# Design review: a nanobody against a Barnase-EndoU-ColicinE5/D-RelE like nuclease

Target, a Phage-Barnase-EndoU-ColicinE5/D-RelE like nuclease 2 domain-containing protein, or possibly one domain of it: MRRLSDYADRDIRLTDERLEHIEQRSEMKGQIDRIEETLQKPDDIRKSEQDEDVFLYYRQYDETRVTEKYLLVVVKIGVDSPFVITAFYTDRIKSGTVVDVE

Starting nanobody (VHH), numbered sequentially along the chain: QVQLQESGGGLVQAGGSLRLSCAASGRTYIGVNVGWFRQAPGKEREFVAAIRLAKGSTYDADSVKGRFAISRDNAKNTVYLQMNSLKPEDTAVYYCAADLRRRISTSESAYAYWGQGTQVTVSS

Predicted starting complex, target first:
């Protein structure tokens, strides 16, 4: 189990089970540093319309092993231990309520 | 949607102390930064103090520095304002506010979520 931090210095847990799931996509192997970088320095954050405790952190990368250039990290944040639900590269930013962190 | 509730206000003599509390309802995360503002009759709302919840770093307005202390209890999802050495000019409605910003702001326009306010009255 790993502990990552986000832009707000919150502890975001990444369990071995979740990491194994994430790394089923070959382009996600070895990407933990980018997952944490996206949490710490996102280009865009959205709150999920489907679950108010779920936040979508996006960061654009110029070089990936795929055609998609945004890393999406999906996080559940509440009063209990926040954790990474999943992460993957995408070419779309989902709709949702923008979170202004700047 | 985050809903905040202040408590702990009341009437106190000059030189006395009060502790205000700010809590979010339910299991909702209170925010990244939590601040206190106050509004005296006929005056604009002014910044008092704020805390960054994850690390506990704080920022106090000059007018209350050394007398007021903001703190947190993350297990209870609650922020406190300890007010000591109270003066009649501290009389105001005190509001807690929260945001999701990377850094603490002293501007009320930066805060997205607000409580209803609690009255503090300091008698001479």
């Amino acid at each position: 189990m790993r502990r990552l931090s986000d832009y707000a210095d919150r502890d975001i847990r990444l369990t071995d089970e979740r990491l194994e799931h994430i790394e089923q996509r070959s382009e996600m192997k070895g990407q933990i540093d980018r997952i944490e970088e996206t949490l710490q320095k996102p280009d865009d954050i959205r709150k999920s319309e489907q679950d108010e405790d779920v936040f979508l952190y996006y960061r654009q990368y110029d070089e990936t092993r795929v055609t998609e250039k945004y890393l999406l990290v999906v996080v559940k944040i509440g009063v209990d231990s926040p954790f990474v639900i999943t992460a993957f590269y995408t070419d779309r930013i989902k709709s949702g309520t923008v979170v202004d962190v700047e | 949607q985050v809903q905040l509730q202040e408590s702990g206000g009341g009437l106190v003599q000059a030189g006395g102390s009060l502790r205000l509390s700010c809590a979010a309802s339910g299991r909702t995360y209170i925010g990244v930064n939590v601040g206190w503002f106050r509004q005296a009759p006929g005056k604009e709302r002014e910044f008092v103090a704020a805390i960054r919840l994850a690390k506990g770093s704080t920022y106090d307005a000059d007018s209350v520095k050394g007398r007021f202390a903001i703190s947190r209890d993350n297990a209870k999802n609650t922020v406190y304002l300890q007010m000591n050495s109270l003066k009649p000019e501290d009389t105001a409605v005190y509001y807690c506010a929260a945001d999701l910003r990377r850094r603490i702001s002293t501007s009320e326009s930066a805060y997205a979520y607000w409580g209803q306010g609690t009255q503090v009255t300091v008698s001479s």

The site was largely acidic. In the starting model, the binder's CDR2 faced the target's Ala8 and Asp9, where a loop enters a strand. CDR1 reached Ala8, Arg10 and the Ile77–Asp80 loop, while CDR3 met Tyr7 and the C-terminal tail, Val99–Glu102.

All structures and effects reported here were computed, not measured. Each step made substitutions in the parent, the best design up to that point, and was compared with it.

## CDR2 and the Asp9 strand

The modeled complex suggested that step 1, Ala54Tyr + Ser57Asn in CDR2, tightened binding. Ala54 had touched only the target's Asp9, whereas tyrosine lay against Arg10 too, although the binder's Tyr29 lost its own Arg10 contact. Position 57 had no steady contact before or after. The broad ring was the likelier contributor, but this pair could not establish that. Both were carried forward.

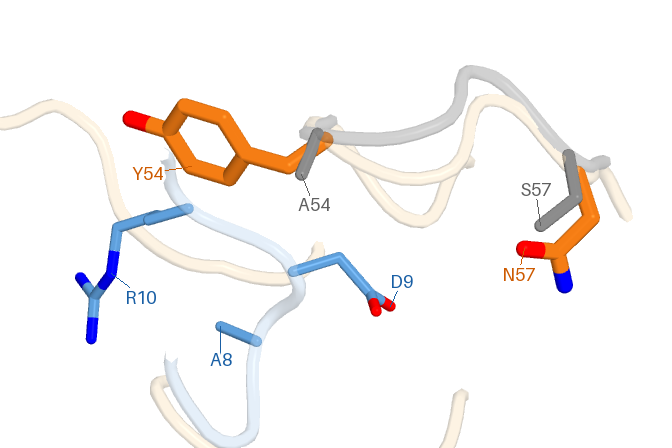
Ala54Tyr + Ser57Asn near target Ala8, Asp9 and Arg10, with old side chains gray, new ones orange and target residues blue. Each close-up shows one of several predicted models, with close polar atoms joined by dashes; the text goes by what most predictions agree on, which may be fewer bonds.

Following Arg52Met in step 2, the complex showed improved predicted binding. This CDR2 arginine had formed a salt bridge with the target's Asp9 and a hydrogen bond to the Tyr7 backbone, and methionine made no lasting contact. Elsewhere, the binder's Thr28 gained a backbone hydrogen bond with Gly78, Ile30 met Ile77, and Lys55 met Ala8. Removing the arginine may have let the loops settle more closely. This became the parent.

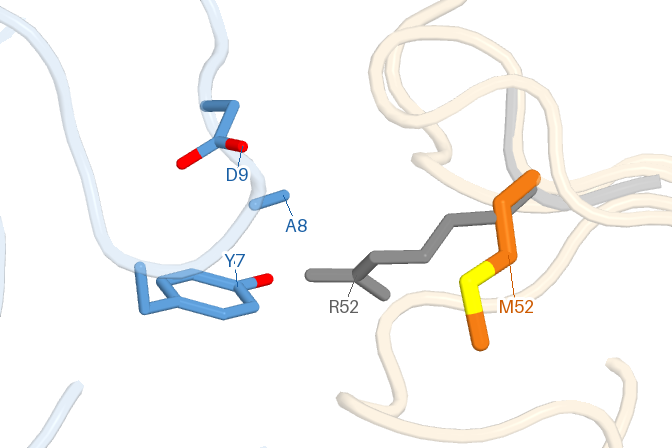
Arg52Met beside target Tyr7, Ala8 and Asp9.

With Tyr54Thr in step 3, modeled binding dropped sharply. Threonine still touched the target's Asp9 and Arg10 and added a hydrogen bond to the Ala8 backbone. However, the binder's Lys55 traded its packing on Ala8 and Asp9 for an Asp9 salt bridge, and Thr28 lost its bond to Gly78. New polar contacts apparently could not replace the ring's bulk.

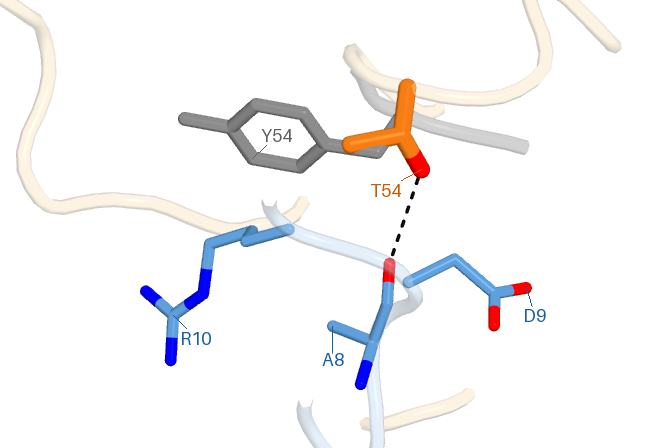
Tyr54Thr against target Ala8, Asp9 and Arg10.

## The loops around Ala8 and the target's tail

Step 4 carried Val32Tyr in CDR1 and was predicted to underperform the parent by a wide margin. Valine had rested on the target's Ala8. The variant could not be placed with confidence, so its contacts were unknown, but a large ring may not fit there.

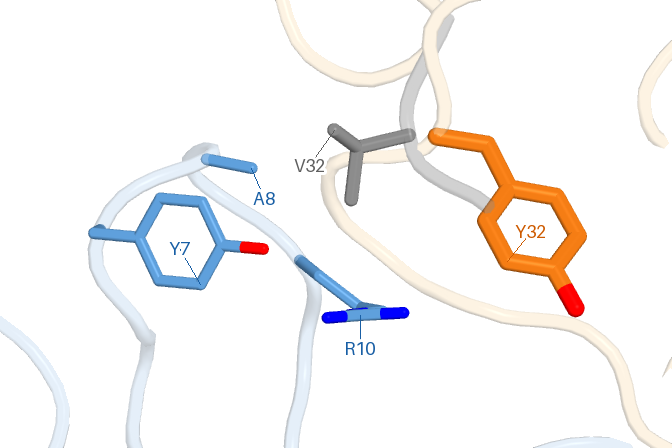
Val32Tyr overlaid on the parent's pose, with target Tyr7, Ala8 and Arg10.

In step 5, the Tyr54Trp + Lys55Arg mutant, computed binding was greatly diminished. Tryptophan kept the target's Arg10 but left Asp9 and reached Pro82, while arginine bridged to Asp9 and gave up Ala8. In CDR1, Ile30 lost its contacts with Arg10 and Phe55, and Thr28 its bond to Gly78. The two larger side chains may have displaced that neighboring loop.

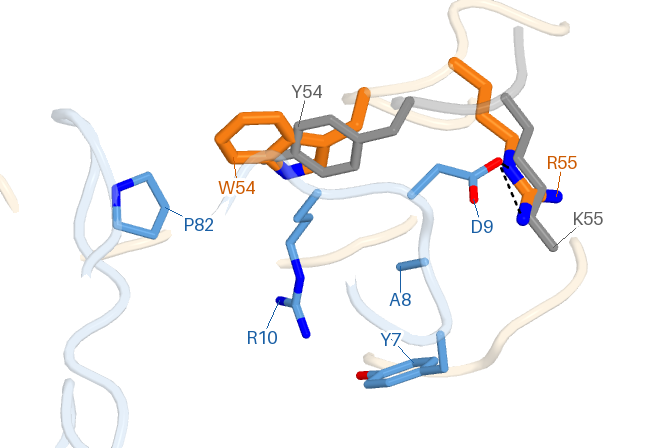
Tyr54Trp + Lys55Arg with target Tyr7, Ala8, Asp9, Arg10 and Pro82.

Predicted affinity for Arg101Lys + Arg102Glu, step 6, went far down, and no reliable pose emerged. These CDR3 arginines had paired with the target's Asp100 and Glu102 respectively, and both had packed on Val101. Glutamate would bring negative charge to an acidic tail, making repulsion a plausible cause, though it was not tested alone.

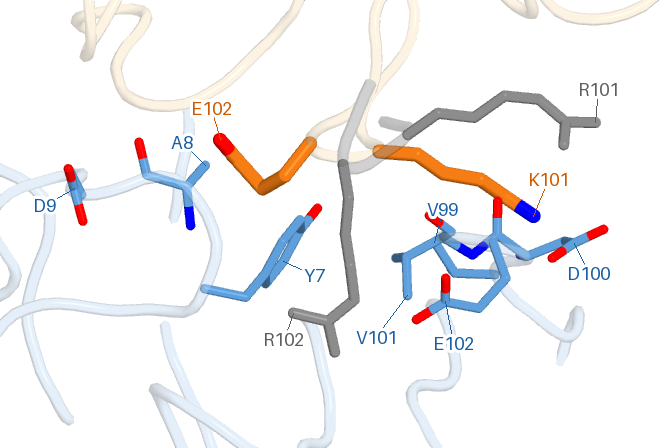
Arg101Lys + Arg102Glu overlaid on the parent's pose, with target Tyr7–Asp9 and Val99–Glu102.

The model suggested that Lys55Gly + Thr58Ser in CDR2, step 7, loosened binding severely, leaving the binder's placement uncertain. Lys55 had lain across the target's Ala8 and Asp9, whereas Thr58 had no steady contact. Glycine would remove that packing and make the loop more flexible.

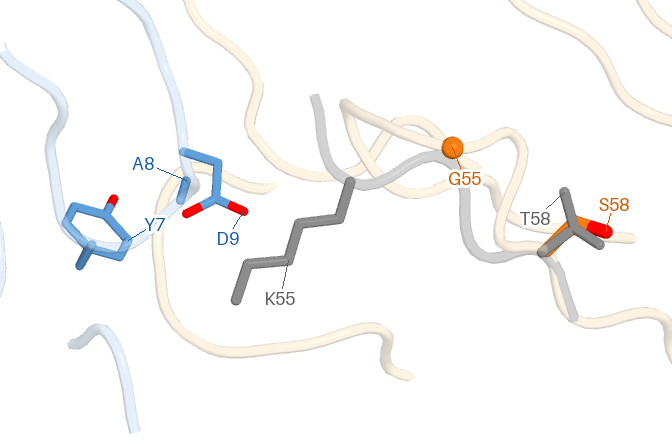
Lys55Gly + Thr58Ser overlaid on the parent's pose, with target Tyr7, Ala8 and Asp9.

Following Val32Phe + Arg101Trp in step 8, predicted binding was badly impaired and the pose unresolved. Phenylalanine put another ring where valine had met the target's Ala8, and tryptophan removed the charge that paired with Asp100. Either could have been responsible.

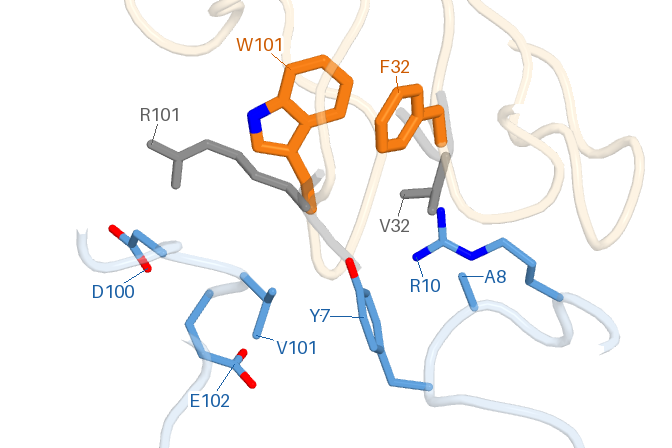
Val32Phe + Arg101Trp overlaid on the parent's pose, with target Tyr7, Ala8, Arg10 and Asp100–Glu102.

Given Gly31Leu + Lys55Gly in step 9, expected binding fell steeply, again without a dependable pose. Gly31 in CDR1 had only grazed the target's Arg10. Because the lysine's packing on Ala8 and Asp9 was removed at the same time, the result said little about leucine.

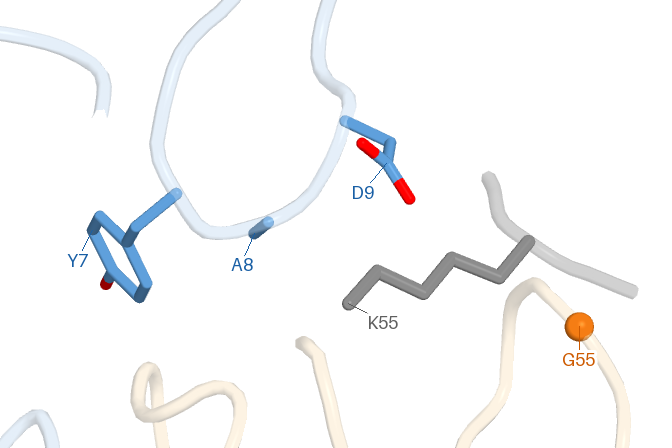
Lys55Gly near target Tyr7, Ala8 and Asp9.

Step 10, carrying Tyr54Ala + Glu108Ser, fell far short of the parent in modeled binding. Alanine kept the target's Asp9 but lost Arg10, while position 108 in CDR3 had no steady contact in either form. As with Thr54, the binder's Lys55 left Ala8 and bridged to Asp9, and Thr28 lost Gly78. The repetition suggested that the ring helped position its neighbors.

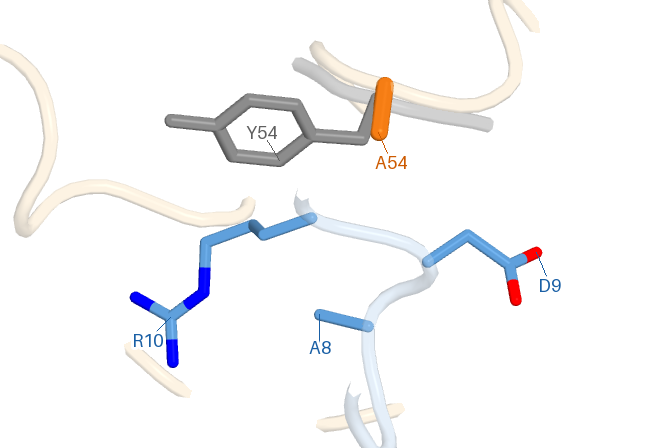
Tyr54Ala against target Ala8, Asp9 and Arg10.

## From the Asp53 and Gly78 loops across to the tail

In step 11, the Arg27Gln mutant, predicted binding was much diminished. This CDR1 arginine had packed on the target's Asp53 and formed a salt bridge with it. Neutral glutamine merely brushed Asp53 and Val79, and the Thr28–Gly78 and Ile30–Ile77 contacts disappeared. The charge pair probably anchored this end of the loop.

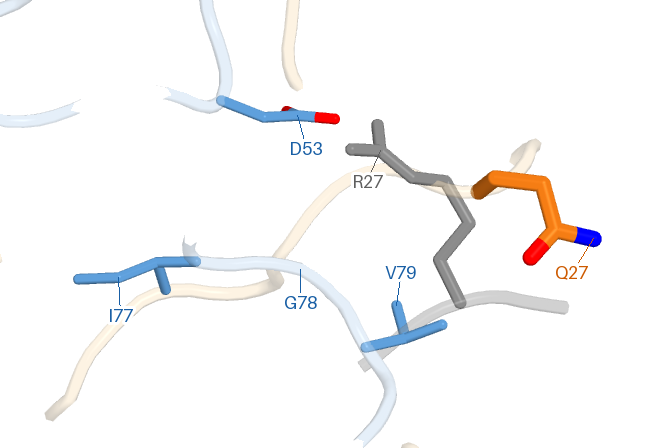
Arg27Gln with target Asp53, Ile77, Gly78 and Val79.

Predicted affinity for Lys55Gly alone, step 12, went down sharply, with no trustworthy pose. Removing the side chain that covered the target's Ala8 and Asp9 was thus enough to account for steps 7 and 9, whatever the accompanying substitutions did.

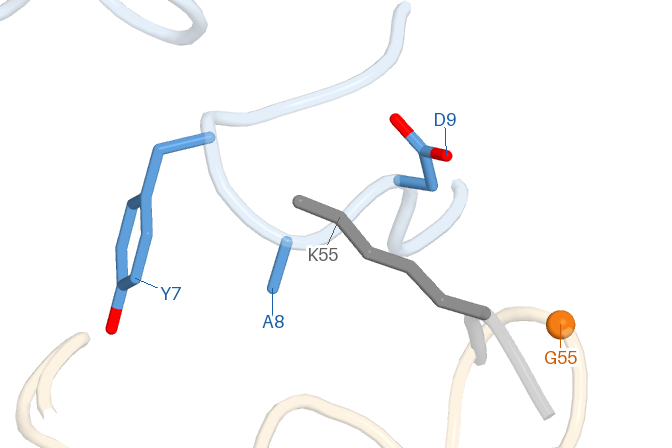
Lys55Gly overlaid on the parent's pose, with target Tyr7, Ala8 and Asp9.

The modeled complex indicated that Thr28Ala + Gly31Leu in CDR1, step 13, tightened binding. The contacts at these positions did not explain it: Ala28 only skimmed the target's Gly78, where threonine had made a backbone hydrogen bond, and Leu31 had no steady partner. The loop may have changed shape, since in this design the binder's Tyr29 made a backbone bond to Gly78. Neither substitution could be credited alone, and the pair entered the parent.

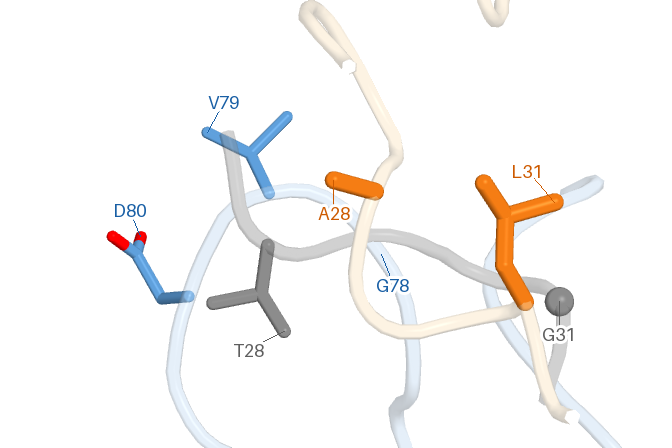
Thr28Ala + Gly31Leu with target Gly78, Val79 and Asp80.

Following Arg101Lys in step 14, computed binding was essentially unchanged, and the parent kept arginine. Lysine preserved the salt bridge with the target's Asp100 and the packing on Val101, adding a hydrogen bond to the Asp100 backbone. Either long cation seemed adequate, which pointed to Arg102Glu as the likelier problem in step 6.

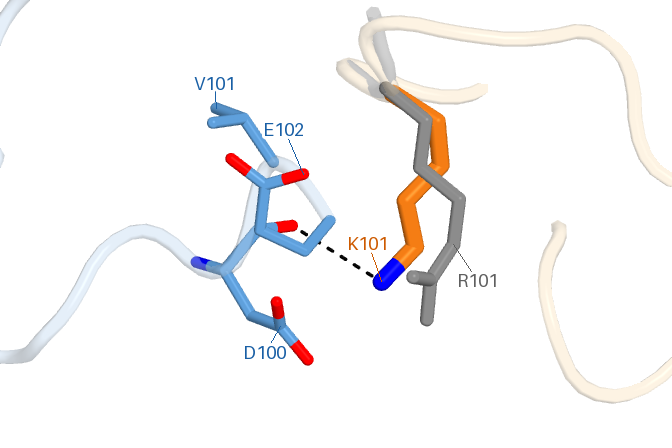
Arg101Lys beside target Asp100, Val101 and Glu102.

With Leu100Pro in CDR3, step 15, predicted binding dropped heavily and the binder found no convincing position. The Leu100 backbone had hydrogen-bonded to the target's Tyr7. Proline lacks an amide hydrogen and restricts the backbone, so it may have broken that bond or bent the loop.

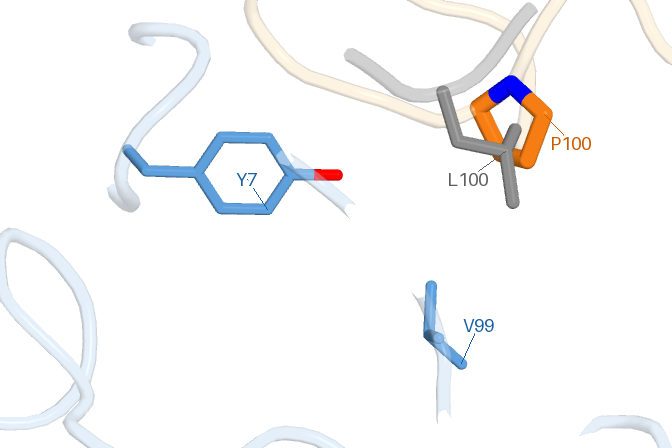
Leu100Pro overlaid on the parent's pose, with target Tyr7 and Val99.

Step 16 carried Tyr54Ala + Lys55Arg and was predicted to bind far less well than the parent. Alanine scarcely reached the target's Ala8–Arg10, which tyrosine had covered. Arginine formed an Asp9 salt bridge in place of lysine's packing and its hydrogen bond to the Tyr7 backbone. CDR1 shifted too: Tyr29 lost its backbone bonds to Arg10 and Gly78 and met Asp53, while Arg27 approached the target's like-charged Lys47.

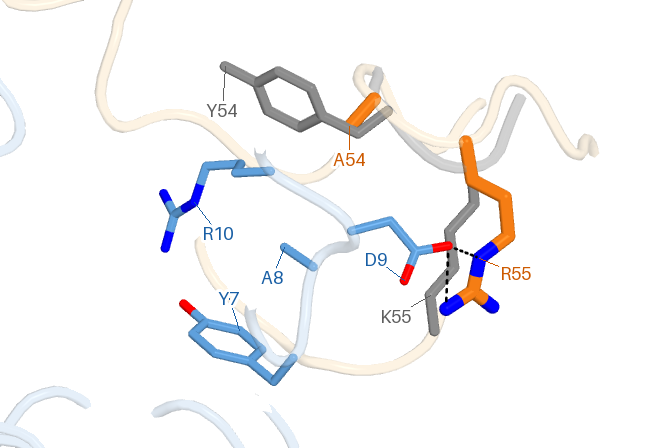
Tyr54Ala + Lys55Arg with target Tyr7, Ala8, Asp9 and Arg10.

In step 17, the Tyr29Pro + Tyr54Trp mutant, modeled binding was diminished, though less drastically. Tyr29 had stretched along the target's Gly78–Pro82. Proline kept the backbone bond to Arg10, but packed only on Gly78 and Val79 and lost the Gly78 hydrogen bond. Tryptophan still covered Ala8–Arg10, although the binder's Lys55 lost its bond to Tyr7 and Arg27 neared the target's Lys47. The smaller CDR1 footprint was a plausible, unisolated cause.

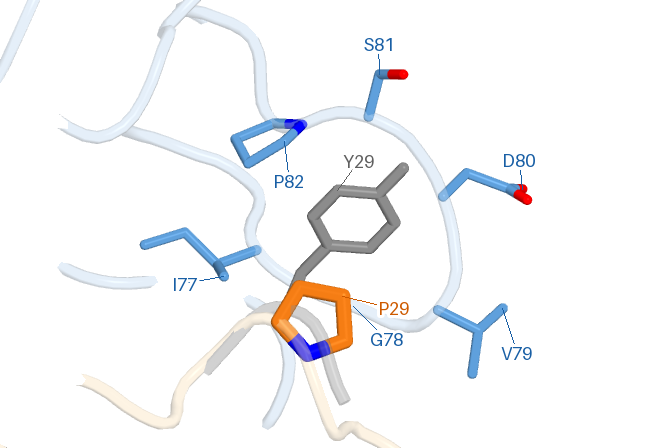
Tyr29Pro against the target's Ile77–Pro82 loop.

Predicted affinity for Tyr29Phe + Val32Tyr, step 18, went far down, and the pose was uncertain. Phenylalanine removed only a hydroxyl from the ring lying along the target's Gly78–Pro82. Tyrosine replaced a valine nestled against Tyr7 and Ala8 and had been damaging alone in step 4, so the hydroxyl's value remained unknown.

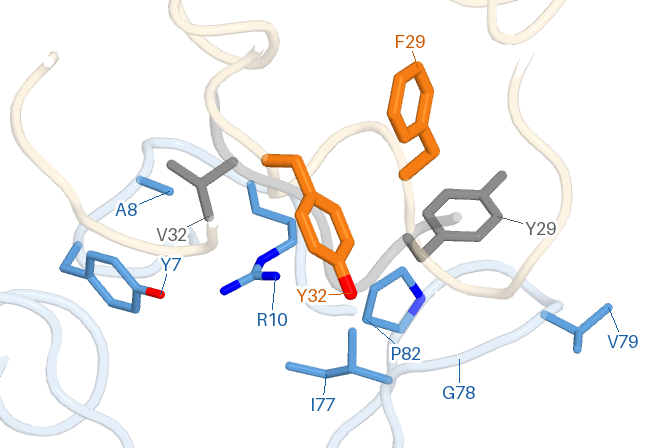
Tyr29Phe + Val32Tyr overlaid on the parent's pose, with target Tyr7, Ala8, Arg10, Ile77–Val79 and Pro82.

## The whole interface

The best design came from step 13 and carried Thr28Ala + Gly31Leu + Arg52Met + Ala54Tyr + Ser57Asn. It was predicted to bind far better than the start, with a confidently modeled interface.

Final sequence: QVQLQESGGGLVQAGGSLRLSCAASGRAYILVNVGWFRQAPGKEREFVAAIMLYKGNTYDADSVKGRFAISRDNAKNTVYLQMNSLKPEDTAVYYCAADLRRRISTSESAYAYWGQGTQVTVSS

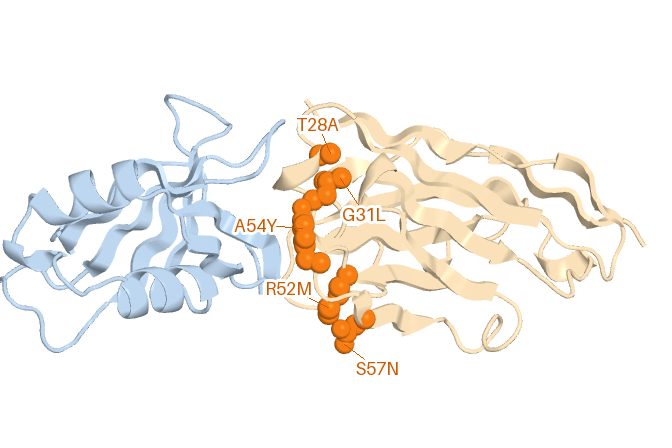
The final complex, with the target pale blue, the binder pale orange and side chains that differ from the start as orange spheres.

The predictions favored close packing over the target's Tyr7–Arg10, provided by a compact valine at binder position 32, tyrosine at 54 and lysine at 55. Methionine was preferred to arginine at 52. On either side, they favored positive charge: Arg27 against the target's Glu52 and Asp53, arginine or lysine at 101 against Asp100, and Arg102 against Glu102. The binder's Tyr29 along Gly78–Pro82, Ile30 on Phe55 and Ile77, and the Leu100 backbone at Tyr7 completed the modeled interface.

The predictions disfavored rings at 32, small residues at 54, glycine at 55, proline at 100 and neutral glutamine at 27. Proline at 29, arginine at 55, tryptophan at 54 and glutamate at 102 were suspect, but appeared only in pairs. A salt bridge to the target's Asp9, however inviting, was not worth seeking at the expense of packing on Ala8 or the seating of CDR1.